Interviewer: What is the target?

Designer: A leucine-rich repeat domain-containing protein from Ruminococcus bicirculans, possibly just one domain of it. The site lies on loops and a strand near the C-terminus.

Interviewer: The target sequence is: MNSIFIYKKINGEVIITGLQEGVAETAIEIPETIENMPVVEIGPKAFEFSTITDIKIGINIRKIEKEAFAHCRKLNSVTWNCKCNAIPDKCFYRCTELKKFDFTAIKRVGQYAFGESGLQEVYIPQNIEMIGDGAFNICSELHSVTWN

The starting 66-residue minibinder is: MKKYTKNELEVIFTVELNKRKKEAKTKKDIEKIYKEIMADLKKINPKLTEKDFLETFKSTLKDFPD

In silico complex, binder last:
Amino acid sequence: MNSIFIYKKINGEVIITGLQEGVAETAIEIPETIENMPVVEIGPKAFEFSTITDIKIGINIRKIEKEAFAHCRKLNSVTWNCKCNAIPDKCFYRCTELKKFDFTAIKRVGQYAFGESGLQEVYIPQNIEMIGDGAFNICSELHSVTWN
Amino acid sequence: MKKYTKNELEVIFTVELNKRKKEAKTKKDIEKIYKEIMADLKKINPKLTEKDFLETFKSTLKDFPD
């Protein structure tokens, strides 16, 4: 097994639970498959406190669990390629370098999802159905919000 | 008149506080800005109280001298 990920295999599917120790890569792509099984979930706190700078969410991801990227203080680029339309609670909590996020595919933003993040401007599209408590709490650089 | 949820008003509050704090010099300036923003937002949602949005207010307040 040569994956940079820590993962579980359940019923022919993969759940990412973290990164292996000593991974040098900071730009990370969640693959479509591992061991020919679809990667379908990012588990709770999977990348908490990681030093990643870029994350590309794989196309087969259907669930991202709470705090998945909490305290990713160097994370500045998120590519949300999956069909998951909910950002879970504290997903990007304290992502202090995350200056922007594309909400085009998102319907629900969880509690504290971007709390204490580095977001500077947010565009809230019409498809957003729910903004959770404190979703943008203490976003000290946030100086523009646009509603559609 | 568009109705904003409390959580949507928190986003508006945060943006307004961040804009106006650039001209502030003291904690008193921040306290005044907080009261002004809350007064405006209470026109939109009268159920807002001085207990709302305190975490963001207090976090900002601690960055300023007395």

How do they meet?

Designer: Binder helix 1 runs along the target's I131 to W147, while helix 3 meets the target's N137 and I138. All structures and outcomes here are model predictions, untested by experiment. Each candidate is built from and compared with the incumbent, the best design so far.

Interviewer: In the binder, E10 grazes the target's G134 and N137, and E55 hydrogen-bonds to N137. Does E10F with E55G disrupt association?

Designer: Yes, severely, in the prediction. F10 rests on N137 and binder K6 gains a salt bridge to D133, but G55 only brushes I138. Losing a hydrogen bond and putting flexible glycine in helix 3 may both cost.

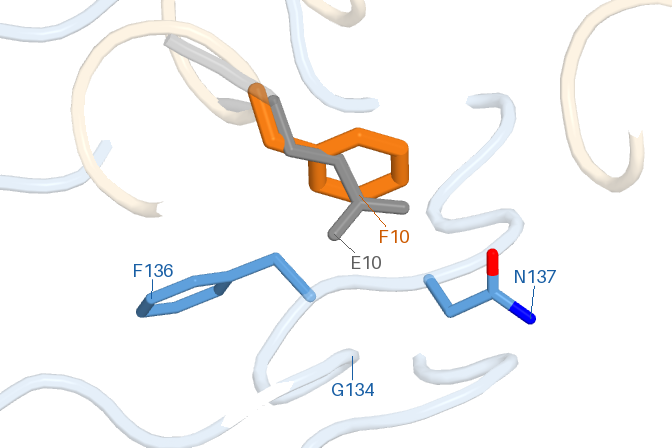
E10F near target G134, F136 and N137, with the old side chain gray, the new orange and the target blue. Dashes in these pictures mark polar contacts in a single prediction; some don't hold up in repeat predictions, and the text doesn't count them.

Interviewer: Binder T14 lightly touches F136, C139 and L142. Is T14E a gain or a loss, paired with E55I, which replaces that N137 partner?

Designer: A large predicted loss. E14 hydrogen-bonds to the I138 and C139 backbone and I55 leans on I138, but binder T56 loses its own I138 bond. The new bonds may not repay burying a charge.

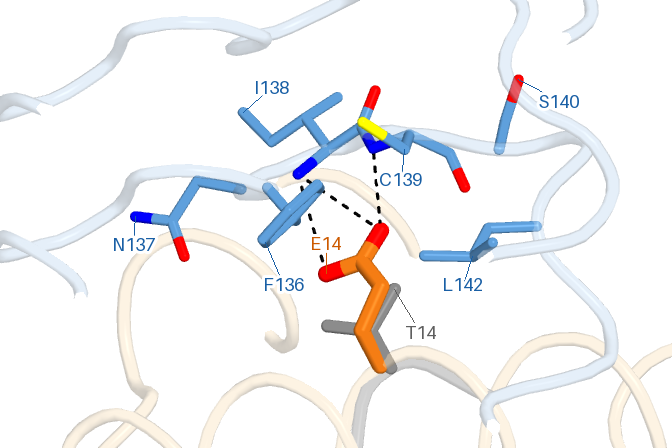
T14E near target N137, I138 and C139.

Interviewer: Binder K2, in the opening loop, has no steady contact. Is K2R the better binder?

Designer: No, predicted comparable. Arginine keeps the charge and only skims the target's W147.

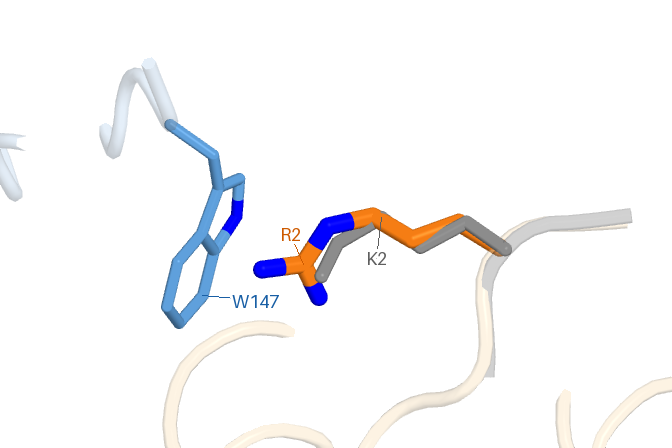
K2R near target W147.

Interviewer: Binder I12 lies against W147. Is I12L harmful or helpful alongside T14D, at that lightly touching threonine?

Designer: Very harmful, by prediction, with no reliable bound arrangement. Aspartate suits helices and hydrophobic surroundings poorly, though leucine's different shape could also matter.

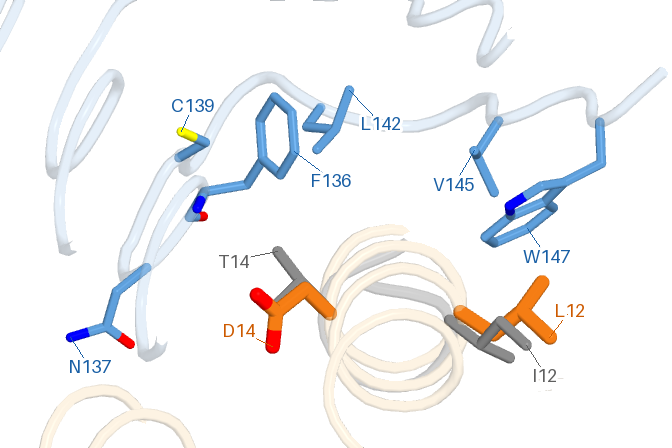
I12L and T14D near target F136, L142 and W147.

Interviewer: Do E10T and I12P, replacing the binder's light N137 contact and that W147 contact, disrupt association?

Designer: Yes, the model has it badly disrupted. T10 meets F136 and P12 still touches W147, but binder T56 loses its N137 bond. Proline lacks the amide hydrogen a helix needs, so distortion is plausible, though not isolated here.

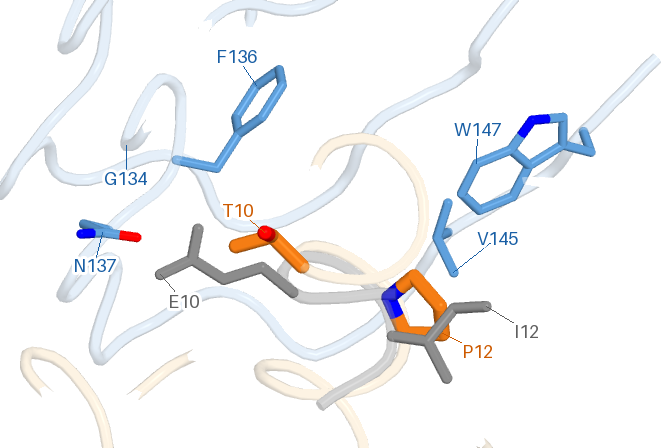
E10T and I12P near target F136, N137 and W147.

Interviewer: Binder E8 rests on W147. N18 hydrogen-bonds to the target backbone at C139 and L142 and nestles against S140 and L142. Is E8S with N18D a gain or a loss?

Designer: A heavy predicted loss, with no dependable pose. Serine offers W147 less surface, and aspartate cannot donate hydrogen bonds as asparagine does. Either could be responsible.

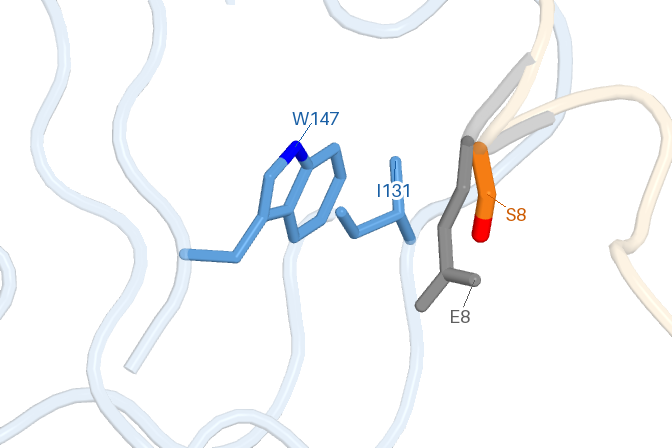
E8S near target I131 and W147, with the variant laid onto the earlier design's pose.

Interviewer: Binder N7 touches I131 and G132 and hydrogen-bonds to D133 and the I131 backbone. Is N7R the better binder when E8G also replaces that W147 contact?

Designer: No, predicted far worse. R7 forms a salt bridge with D133 and binder M1 reaches I128 and I131, but the bond to the I131 backbone goes. G8 hardly reaches W147 and binder Y4 leaves it. The charge pair apparently cannot cover those losses.

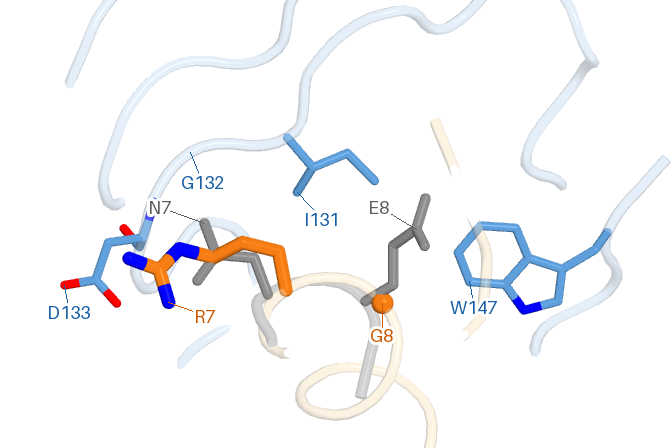
N7R and E8G near target I131, D133 and W147.

Interviewer: Is N18A alone, at the binder's link to the C139 and L142 backbone, harmful or helpful?

Designer: Very harmful in the model, which cannot place the binder confidently. Alanine suits helices but has no amide side chain, suggesting that those hydrogen bonds anchor the complex.

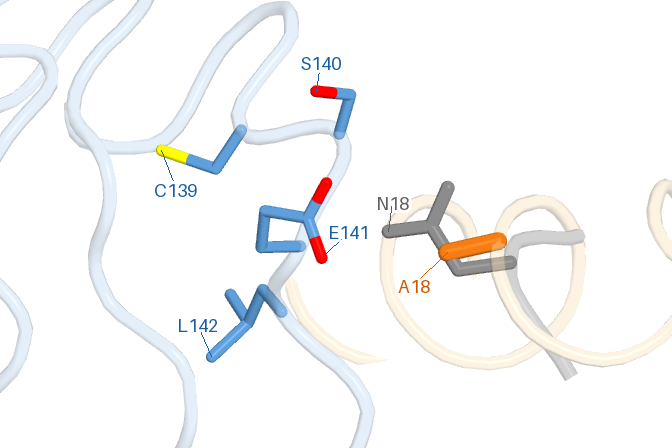
N18A near target C139, S140 and L142.

Interviewer: Does T14V, where the binder grazes F136, C139 and L142, disrupt association?

Designer: No, association is predicted to improve, and this becomes the incumbent. V14 packs against L142. Exchanging a hydroxyl for a methyl keeps the shape and probably suits this hydrophobic patch. Elsewhere in the binder, E10 bonds to N137 while nearing the like-charged D133, E55 meets Y112, and N7 loses its D133 bond.

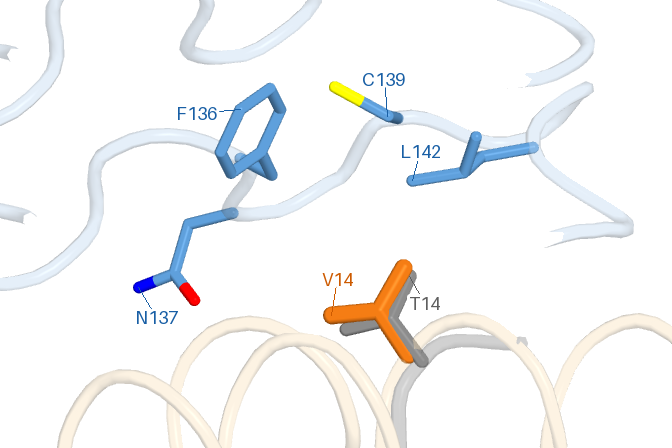
T14V near target F136, C139 and L142.

Interviewer: Binder V11 sits against F136, V145 and W147. Is V11T a gain or a loss?

Designer: A large predicted loss. T11 keeps F136 and V145 but loses W147. This reverses the previous chemistry, probably burying a hydroxyl among nonpolar groups.

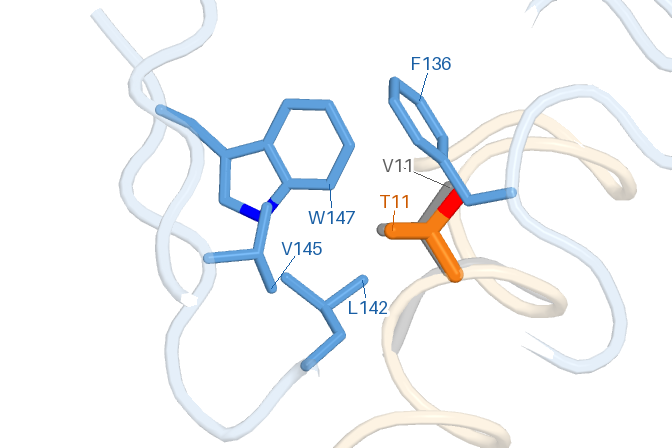
V11T near target F136, V145 and W147.

Interviewer: Binder Y4 touches W147, and T56 hydrogen-bonds to N137 and the I138 backbone. Is Y4F with T56V the better binder?

Designer: No, predicted worse. F4 retains W147, but V56 merely rests on N137, and binder E10 loses its N137 bond too. The T56 hydroxyl has polar partners, so its removal is the likelier cause.

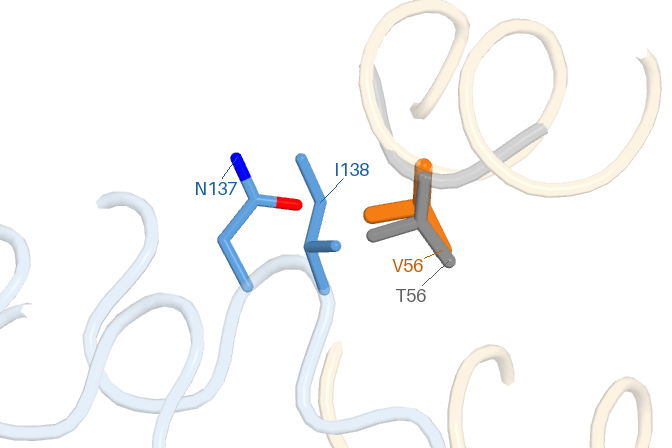
T56V near target N137 and I138.

Interviewer: Binder E23 in helix 1 and K42 in helix 2 make no steady target contact. Are E23K and K42R harmful or helpful?

Designer: Predicted helpful, so both join T14V in the incumbent. Neither new residue holds the target, though binder K19 now touches H143. The contacts don't clearly explain the gain, and neither replacement can take sole credit.

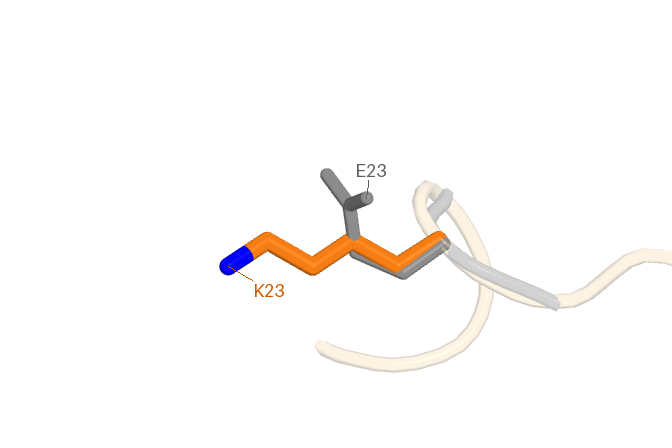
E23K, with no target residue close enough to draw.

Interviewer: Does K19R, at that H143 contact, disrupt association?

Designer: No, it is predicted to be about unaffected. R19 hydrogen-bonds to the H143 backbone, perhaps gaining little over bonding to water.

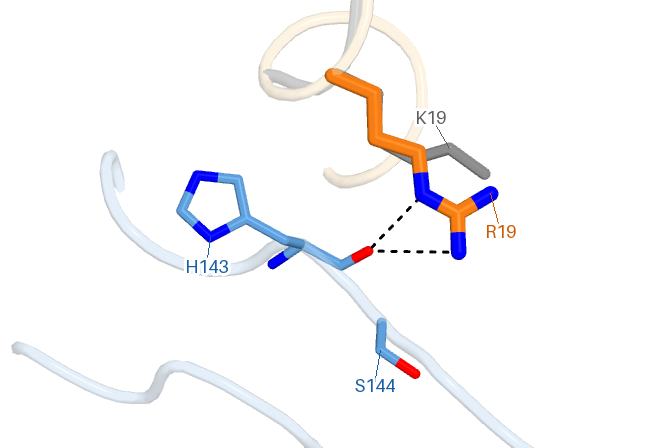
K19R near target H143 and S144.

Interviewer: In the incumbent, K2 now touches W147, while K19 meets H143. Is K2R with K19R a gain or a loss?

Designer: Seemingly a wash, as modelled. R2 has no stable contact, while R19 touches H143 and bonds to its backbone. These peripheral positions appear to accept either basic residue.

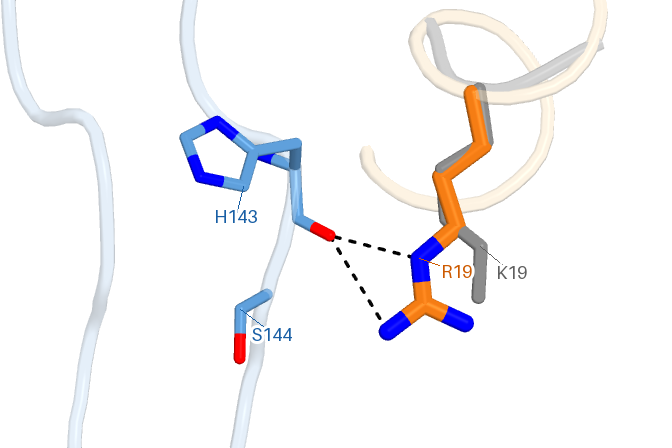
K19R near target H143 and S144.

Interviewer: Is K2R alone, at that W147 contact, the better binder now?

Designer: No, predicted comparable. R2 lies on W147 this time, so that contact seems to come and go with little consequence.

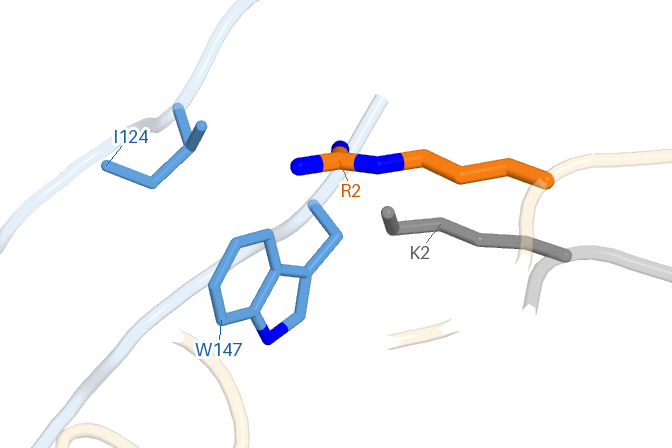
K2R near target I124 and W147.

Interviewer: Binder E8 rests on W147, and K21 hydrogen-bonds to the S140 backbone. Is E8K with K21E harmful or helpful?

Designer: Very harmful, by prediction. K8 still reaches W147, but E21 loses the target and binder K19 leaves H143. Glutamate cannot donate to a backbone carbonyl as lysine can, which may explain it, although both charges flip together.

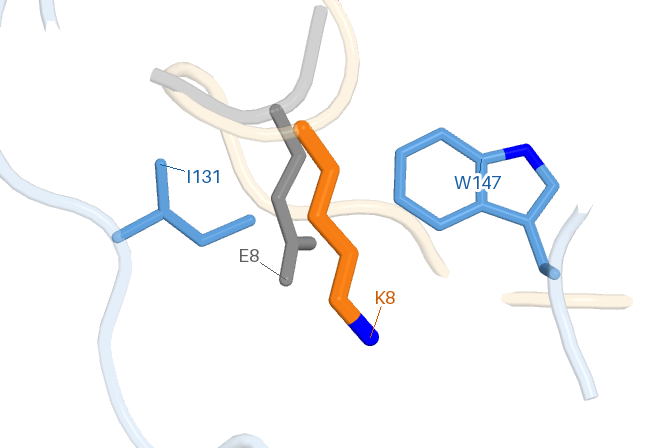
E8K near target I131 and W147.

Interviewer: Binder E10 hydrogen-bonds to N137 and sits near D133. Does E10D disrupt association?

Designer: Yes, it is predicted to weaken. D10 only brushes G134 and N137, and binder E55 comes off I138. With the same charge on a shorter side chain, lost reach is the likely reason.

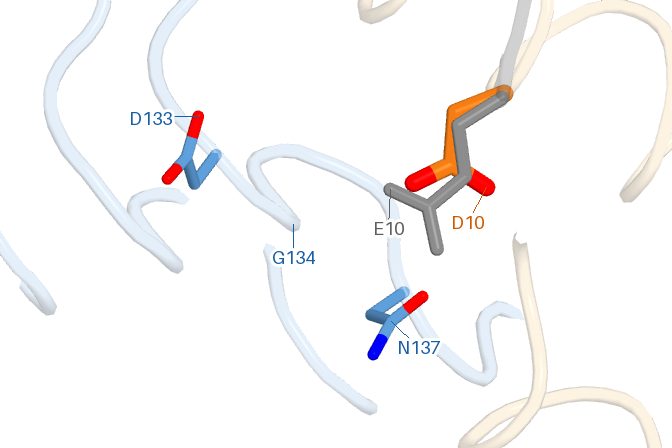
E10D near target D133, G134 and N137.

Interviewer: Binder Y4 leans on W147, and S59 on I138. Is Y4V with S59V a gain or a loss?

Designer: A predicted loss. V59 keeps I138, but V4 loses W147, presumably being too short to replace the ring. A cost from S59V remains possible.

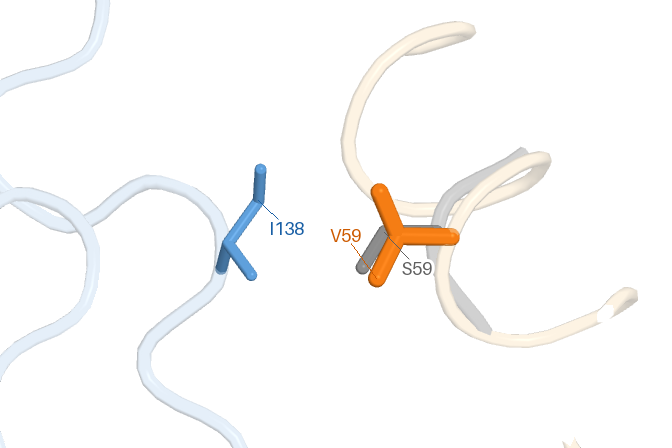
S59V near target I138.

Interviewer: Binder L54, in helix 3, has no steady target contact. Is L54K the better binder?

Designer: No, predicted comparable. K54 also stays clear of the target, which probably explains the tolerance.

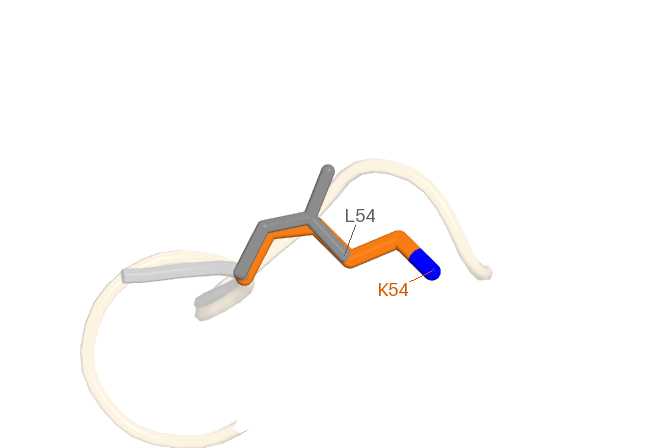
L54K, with no target residue close enough to draw.

Interviewer: Which design comes out best overall?

Designer: The one carrying T14V, E23K and K42R, predicted to bind far better than the start, with a confidently modelled interface: MKKYTKNELEVIFVVELNKRKKKAKTKKDIEKIYKEIMADLRKINPKLTEKDFLETFKSTLKDFPD

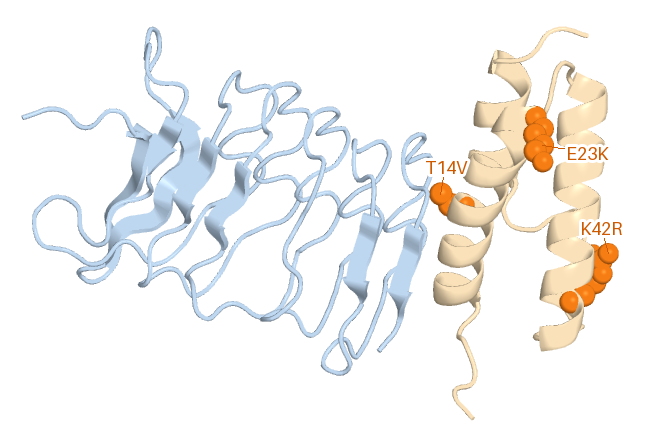
The final complex, target pale blue and binder pale orange, with side chains that differ from the start as orange spheres.

Interviewer: What does this target want from a binder?

Designer: The predictions favor a nonpolar face on helix 1: binder V11, V14 and V15 against the target's F136, L142 and V145, with I12, E8 and an aromatic residue at position 4 around W147.

They also favor well-placed polar groups around that face. Binder N18 supplies an amide for the C139 and L142 backbone, and E10 has the length to reach N137. N7, K21, E55 and T56 look worth keeping for their hydrogen bonds to I131, S140, N137 and I138, although their replacements all come in pairs.

Binder positions 2 and 19 accept lysine or arginine, and K23 with R42 is favored for unclear reasons. The predictions argue against a hydroxyl at 11, shortening 10 or removing the amide at 18. Less certainly, they argue against acidic residues at 14 or 21, and glycine or proline within the contacting helices.